# A minibinder for a DUF3168 domain-containing protein

The target was a DUF3168 domain-containing protein from Pseudonocardiaceae, possibly a single domain of a longer chain.

Target sequence: MGLRPVYVILAAKLALYEALKRRFAGSGVQVAYALPADARTRSVWFTDTVEPEIEPAALAAGRRKPSNITAELTIRAWATVPGDPVKAETAVYELRADIEAAVLDGFDPRSVSGLIDARPVRVAVTNGEGGNGSTAAADVTLMLRARIYT

The starting design was a 73-residue minibinder.

Starting sequence: QDEEEEEEYERILEEAAEFLAEQLYEYDYYGEPASEEDKERARELLEQLRSLSDNSADLYILTRAYEDFLARQ

This is the structural model for those sequences.
Amino acid sequence: MGLRPVYVILAAKLALYEALKRRFAGSGVQVAYALPADARTRSVWFTDTVEPEIEPAALAAGRRKPSNITAELTIRAWATVPGDPVKAETAVYELRADIEAAVLDGFDPRSVSGLIDARPVRVAVTNGEGGNGSTAAADVTLMLRARIYT
Amino acid sequence: QDEEEEEEYERILEEAAEFLAEQLYEYDYYGEPASEEDKERARELLEQLRSLSDNSADLYILTRAYEDFLARQ
């Protein structure tokens, strides 16, 4: 028996979480595993994991079959700046660059059994206003690709 | 015999990853600190991870994540 697809996604997410914590260490940026109950004015957290698509790599019978897995994982960068939407947006672009650096330079996909890569494939930026000022979010979506034997 | 050891190793990794992900979610999303029972379970899982003689990257990642989680409690 081999590791299950859910393990690969969880282990990748945990490893990425640690890479983000390393990248933002000492910066005052909050790094959370999920939407934090009390978000700081600069925060990064995981939002959605799209249900993995699992495709058998072979049709042959056997005890351990290869499977190819793809999944999307989104990391949100969040900023609030009083009365300044341009600064809020600028802050999330800076956070986005740090997230991409953590993924591309600070994380080795070979550190997770079965993981082939984790690559940024999409960024979506939104702006808004809240009780504490102008807000911005950048959603960085990663494509995770893995191959496992079950 | 080697298959039984590999299956137990994989079971420990799977259980450790699933439990910690759940605890991190509870802590961040709900703002709920781990109960004393959950902290004890985390310590037990950390000891199991440390008892494995494999120097795999998965073990390193999970062990560090558990140490960081418990240090925040």

The target's site ran from its N-terminal loop (Met1 to Arg4) along a helix bearing Tyr7, Leu10, Leu14, Tyr17, Glu18 and Lys21. It also took in the stretches from Ala32 to Ala37 and Ser111 to Ser113. The binder met this surface with its first and third helices.

All structures and binding outcomes here were computed, not measured. Each trial made one replacement in the current lead, meaning the best design up to that point, and was compared with it.

## 1. Arginine 72 to glutamate

My read on arginine 72 to glutamate was a probable gain in predicted affinity. Near the end of the binder's third helix, Arg72 had hydrogen-bonded to target Tyr17. Glu72 instead formed a salt bridge with target Lys21, which binder Asp68 gave up. An acid presumably suited the neighborhood of that lysine better than another positive charge. The variant became the current lead.

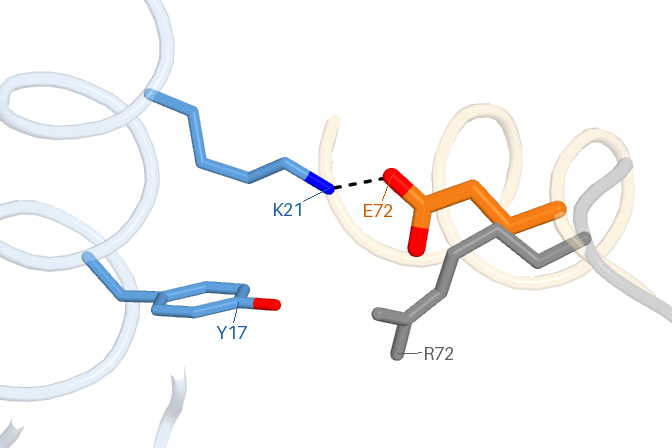
Arginine 72 to glutamate near target Tyr17 and Lys21, with the old side chain gray, the new one orange and target residues blue. These views use one predicted model apiece and draw its polar contacts as dashes; the discussion ignores those that don't recur across predictions.

## 2. Leucine 20 to arginine

The model suggested that leucine 20 to arginine left affinity far lower than before. Leu20, in the first helix, had rested against target Leu14. The variant had no reliable pose, so its contacts could not be read, but a long, charged side chain was probably a poor substitute in a hydrophobic contact. Leu20 stayed.

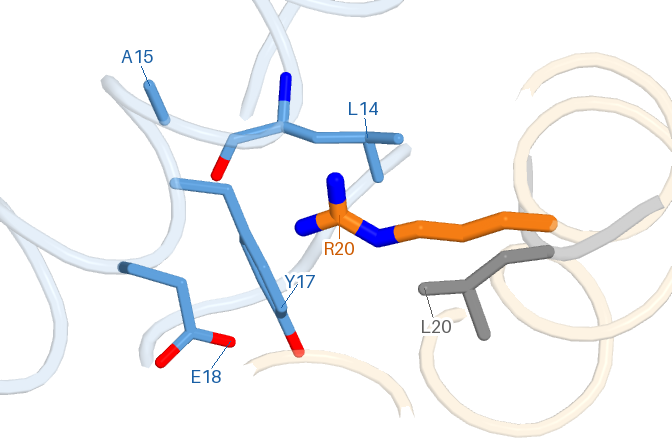
Leucine 20 to arginine, laid onto the earlier pose, with target Leu14, Ala15, Tyr17 and Glu18.

## 3. Aspartate 58 to threonine

With aspartate 58 changed to threonine, predicted engagement of the target waned sharply. From the third helix, Asp58 had hydrogen-bonded to target Tyr7 and to the side chain and backbone of Ser113, while lying against Val112. Thr58 bonded only to the backbone of Ser111 and Ser113. New contacts from binder Ala17 and Ala21 to target Leu10 did not compensate. The carboxylate's hydrogen bonds seemed hard to replace, and Asp58 was retained.

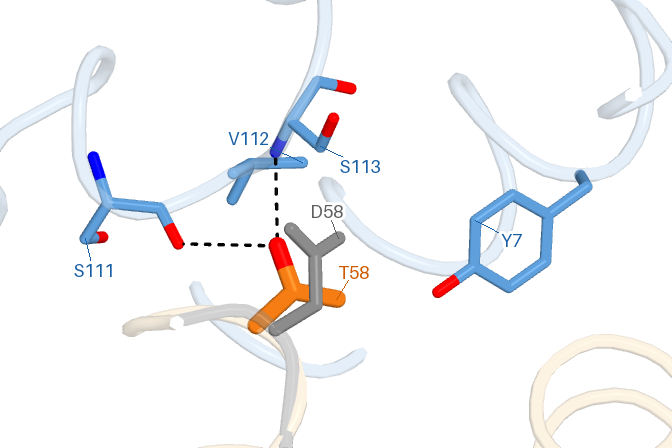
Aspartate 58 to threonine, with target Tyr7, Ser111, Val112 and Ser113.

## 4. Arginine 64 to alanine

The modelled complex bearing arginine 64 to alanine was likely no different in strength from the current lead's. The binder's Arg64, in the third helix, had only grazed target Glu18, and alanine made no lasting contact. Despite their opposite charges, that pair apparently contributed little. The replacement was not adopted.

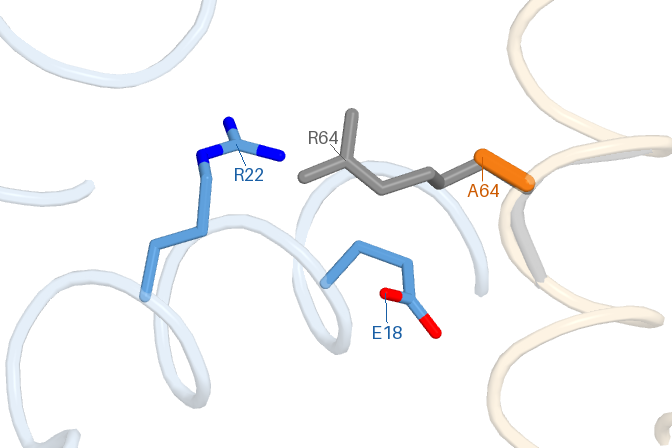
Arginine 64 to alanine, with target Glu18 and Arg22.

## 5. Aspartate 68 to lysine

Predicted binding by the aspartate 68 to lysine variant trailed that of the current lead. Asp68, in the third helix, had sat against target Glu18 despite their like charges, and Lys68 turned this into a salt bridge. That looked favorable, so the contacts did not explain the loss. Repulsion from nearby target Lys21 was one possibility. Asp68 stayed.

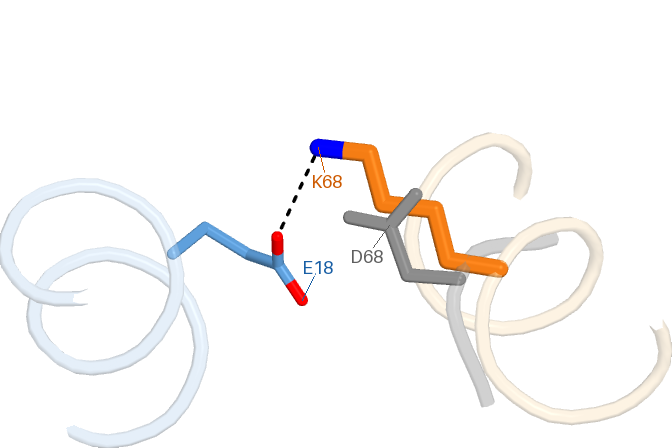
Aspartate 68 to lysine, with target Glu18.

## 6. Leucine 62 to aspartate

I read leucine 62 to aspartate as a large loss in predicted affinity. Leu62, in the third helix, had made only glancing contact with target Tyr7 and Leu14, yet the variant yielded no dependable pose. Aspartate may have put a charge in hydrophobic surroundings or disturbed the binder's own helix packing. The leucine was kept.

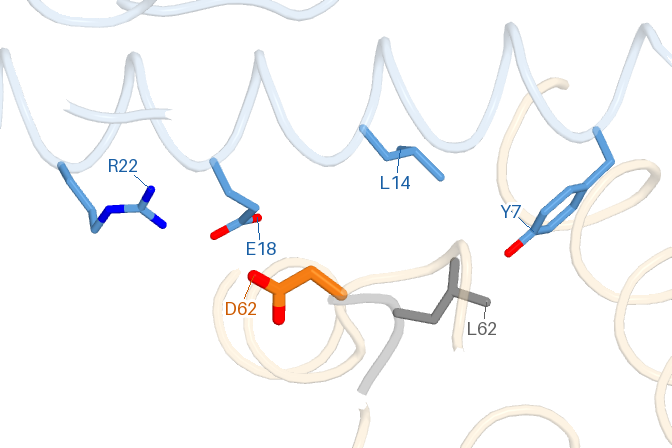
Leucine 62 to aspartate, laid onto the earlier pose, with target Tyr7, Leu14, Glu18 and Arg22.

## 7. Glutamate 14 to tyrosine

According to the model, glutamate 14 to tyrosine lowered affinity. Glu14, in the first helix, had lain against target Leu3, Arg4 and Tyr7, holding Arg4 through a salt bridge and a backbone hydrogen bond. Tyr14 touched Arg4, Val6 and Tyr7 but made neither polar link. Salt bridges from binder Glu10 to target Arg64 and binder Glu18 to target Arg4 also vanished. Aromatic packing seemed a poor exchange for charge pairing, and Glu14 remained.

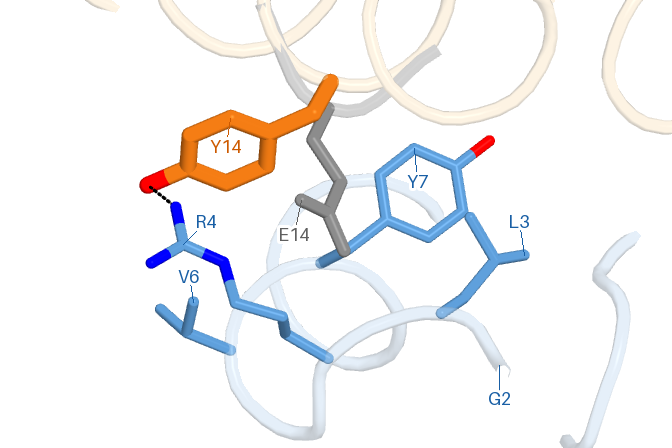
Glutamate 14 to tyrosine, with target Leu3, Arg4, Val6 and Tyr7.

## 8. Aspartate 58 to leucine

Computed engagement by the aspartate 58 to leucine variant fell steeply. Leu58 touched target Ala11 and made a backbone-to-backbone hydrogen bond with Ser111, but lost the aspartate's bonds to Tyr7 and Ser113. Contacts shifted along the first helix too, where binder Leu13 left target Tyr7 and binder Arg11 approached the like-charged target Arg4. As with threonine, the missing carboxylate was the likely cause. The current lead stood.

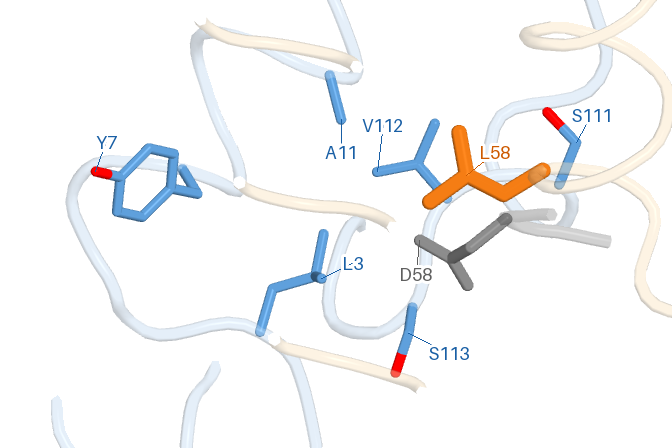
Aspartate 58 to leucine, with target Tyr7, Ala11, Ser111 and Ser113.

## 9. Alanine 21 to tryptophan

The complex bearing alanine 21 to tryptophan was predicted to be far looser than the current lead's. Ala21, in the first helix, had nestled against target Tyr33. No trustworthy pose emerged with tryptophan, whose bulky rings probably could not fit where a methyl group had sufficed. Ala21 was retained.

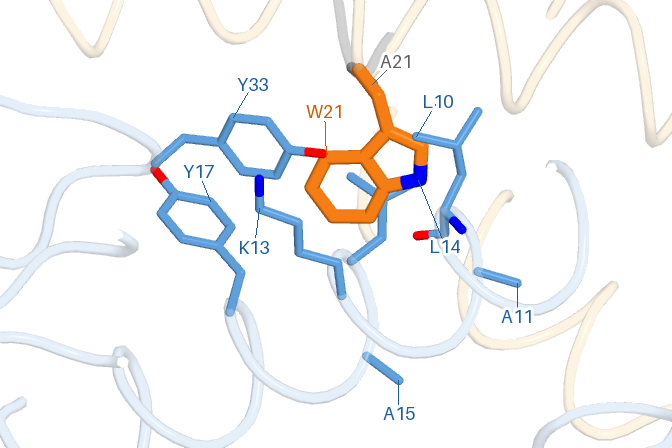
Alanine 21 to tryptophan, laid onto the earlier pose, with target Leu10, Leu14, Tyr17 and Tyr33.

## 10. Tyrosine 29 to histidine

Modelled binding by the tyrosine 29 to histidine variant surpassed that of the current lead. Tyr29, late in the first helix, had leaned on target Leu35. His29 kept that contact and added a hydrogen bond to the Leu35 backbone, while binder Asp58 gained packing against target Tyr7. The smaller ring plausibly placed a polar nitrogen within reach of the loop's main chain. This replacement was carried forward.

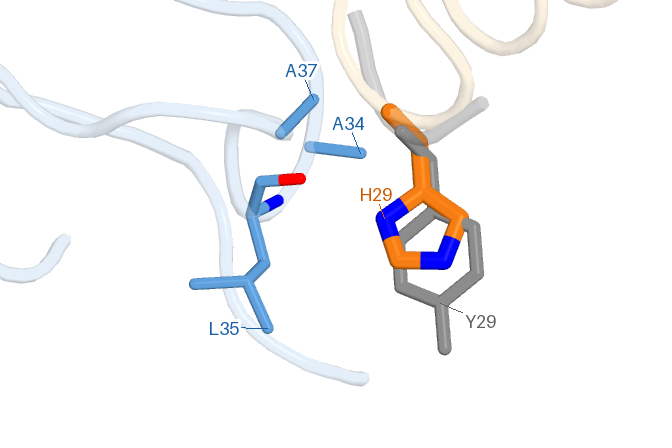
Tyrosine 29 to histidine, with target Ala34, Leu35 and Ala37.

## 11. Tyrosine 27 to arginine

My reading of tyrosine 27 to arginine was a likely rise in computed affinity. Tyr27, in the first helix, had made no persistent contact with the target. Arg27 hydrogen-bonded to target Tyr17, which had lost its bond to the binder in trial 1. Arginine's length and flexibility probably let it reach that hydroxyl. The variant became the current lead.

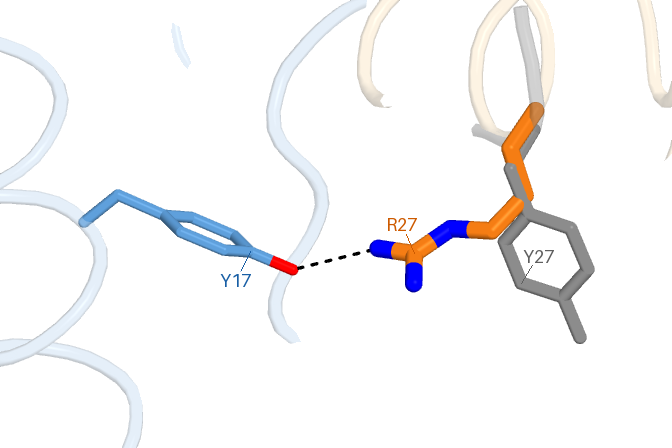
Tyrosine 27 to arginine, with target Tyr17.

## 12. Alanine 21 to isoleucine

The model put affinity far lower after changing alanine 21 to isoleucine. Ile21 touched target Leu10 and Leu14 as well as alanine's partner, Tyr33. However, binder Glu18 came off target Leu10, and binder Asp58 lost its hydrogen bond to target Tyr7. Together with the tryptophan result, this suggested a tight space where extra bulk disturbed the wider fit. Alanine stayed.

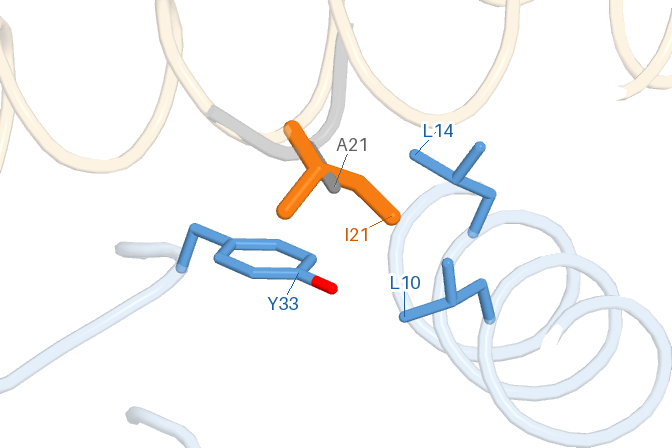
Alanine 21 to isoleucine, with target Leu10, Leu14 and Tyr33.

## 13. Aspartate 28 to tryptophan

Predicted engagement weakened on changing aspartate 28 to tryptophan. Asp28, in the first helix, had touched target Ala32 and hydrogen-bonded to the Tyr33 backbone. Trp28 spread across target Gln30 to Tyr33 and kept the main-chain bond to Ala37, but lost the bond to Tyr33. It also hydrogen-bonded to target Tyr17, while binder Arg27 ceased to. The broader contact apparently did not repay those losses, and Asp28 was kept.

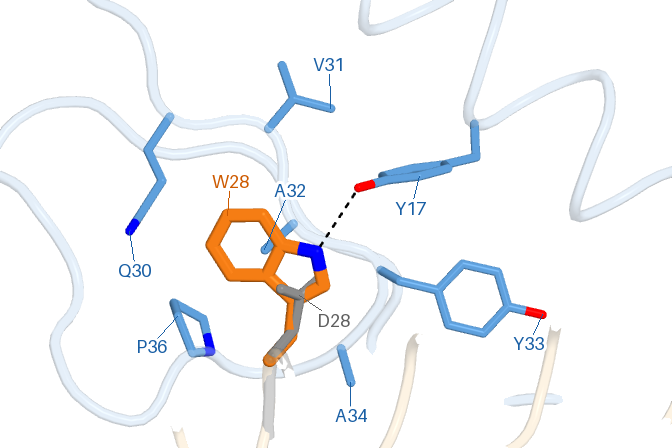
Aspartate 28 to tryptophan, with target Tyr17, Gln30, Val31, Ala32 and Tyr33.

## 14. Glutamate 10 to asparagine

With glutamate 10 changed to asparagine, the modelled complex was about as tight as the current lead's. Glu10, early in the first helix, had lain against target Gly2 and Leu3. Asn10 kept the Leu3 contact and hydrogen-bonded to the Met1 backbone, while binder Glu6 gained a salt bridge with target Arg64. This edge of the site seemed to accept either arrangement. The current lead was unchanged.

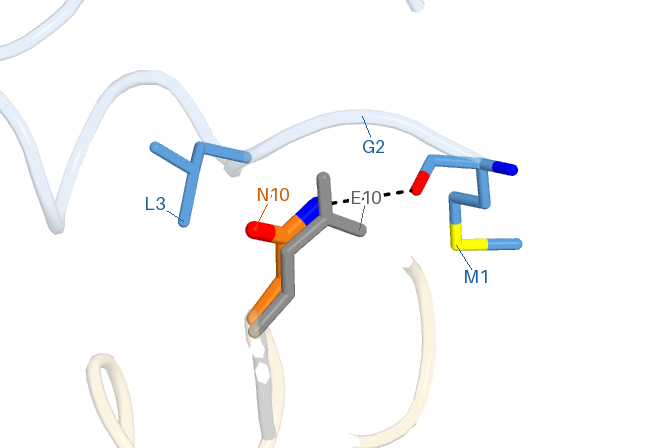
Glutamate 10 to asparagine, with target Met1, Gly2 and Leu3.

## 15. Glutamate 18 to threonine

Predicted binding by the glutamate 18 to threonine variant resembled that of the current lead. The binder's Glu18, in the first helix, had formed a salt bridge with target Arg4 and packed against Leu10. Thr18 merely brushed Leu10. The bridge was apparently dispensable, perhaps because binder Glu14 already paired with Arg4. The replacement was not taken up.

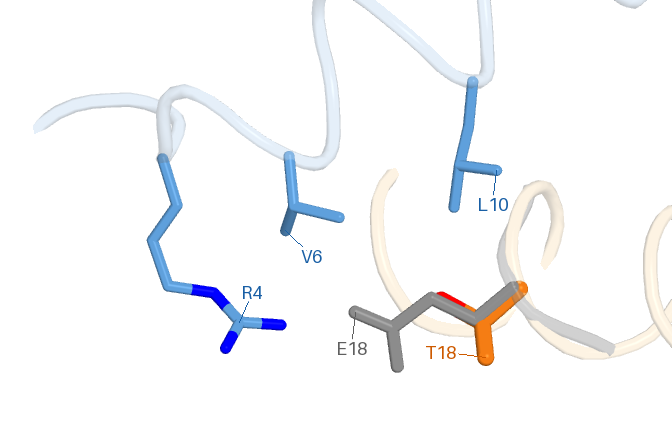
Glutamate 18 to threonine, with target Arg4, Val6 and Leu10.

## 16. Glutamate 14 to tryptophan

I took glutamate 14 to tryptophan to be a probable loss in predicted affinity. Like tyrosine, Trp14 lay against target Arg4, Val6 and Tyr7 without the glutamate's salt bridge or backbone hydrogen bond. Binder Glu18 also lost its contacts with target Arg4 and Leu10, and binder Asp58 its bond to target Tyr7. Both aromatic replacements thus left Arg4 without its acidic partners, a plausible shared cause. Glu14 stayed.

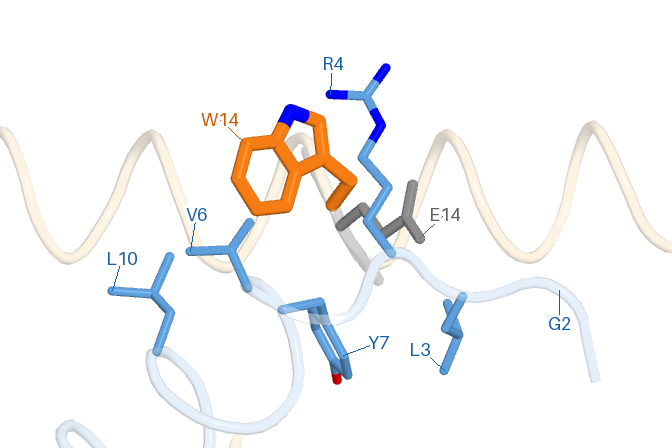
Glutamate 14 to tryptophan, with target Leu3, Arg4, Val6 and Tyr7.

## 17. Leucine 13 to threonine

The model indicated that leucine 13 to threonine reduced affinity. Leu13, in the first helix, had packed against target Leu3 and Tyr7, which the shorter, more polar Thr13 scarcely reached. Binder Asp58 lost its hold on Tyr7 as well, and contact with target Leu10 passed from binder Glu18 to Ala17. Leucine may have helped to seat Tyr7 between the binder's helices, and it was retained.

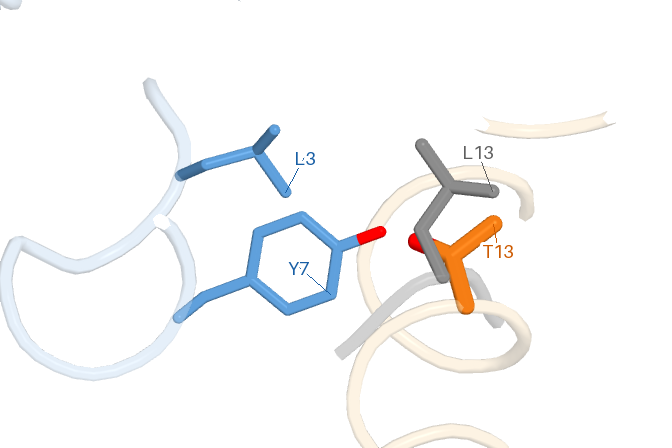
Leucine 13 to threonine, with target Leu3 and Tyr7.

## 18. Aspartate 58 to threonine

Predicted engagement dropped sharply when aspartate 58 to threonine was tried in the lead now carrying His29 and Arg27. As in trial 3, Thr58 bonded to the backbone of target Ser111 and Ser113 but lost Tyr7, Val112 and the Ser113 side chain. Binder Ala17 and Ala21 again picked up target Leu10. The gains made elsewhere evidently had not eased the need for Asp58, which remained.

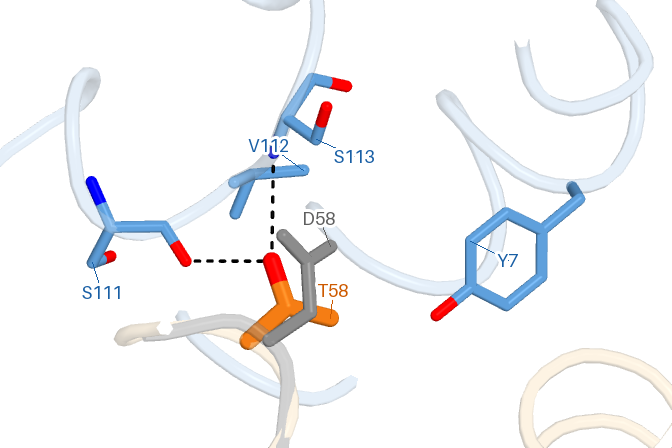
Aspartate 58 to threonine, with target Tyr7, Ser111, Val112 and Ser113.

## The final design and what the target wanted

The best design came from trial 11 and combined arginine 72 to glutamate, tyrosine 29 to histidine and tyrosine 27 to arginine. It was predicted to bind far better than the start, with a confidently modelled interface.

Final sequence: QDEEEEEEYERILEEAAEFLAEQLYERDHYGEPASEEDKERARELLEQLRSLSDNSADLYILTRAYEDFLAEQ

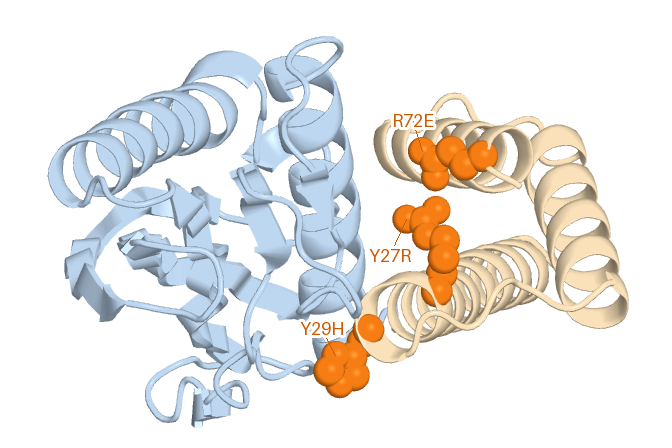
The final complex, with the target pale blue, the binder pale orange and side chains that differ from the start as orange spheres.

At the heart of the interface, the predictions favored binder Asp58 bonding to target Tyr7 and Ser113, a small Ala21 against target Tyr33, and hydrophobic side chains at binder positions 13, 20 and 62, near target Leu3, Tyr7 and Leu14. They also favored acids at binder position 14, for target Arg4, and position 28, for the target's Tyr33 backbone.

The predicted gains came from polar partners around that center: Arg27 for target Tyr17, His29 for the backbone of target Leu35, and Glu72 for target Lys21. Binder positions 10, 18 and 64 each tolerated the one replacement tried.

The predictions argued against bulk at binder position 21, charge at 20 or 62, threonine at 13, aromatic rings at 14 or 28, threonine or leucine at 58, and lysine at 68. Added contacts were no assurance of tighter predicted binding, particularly when they came at the cost of established hydrogen bonds.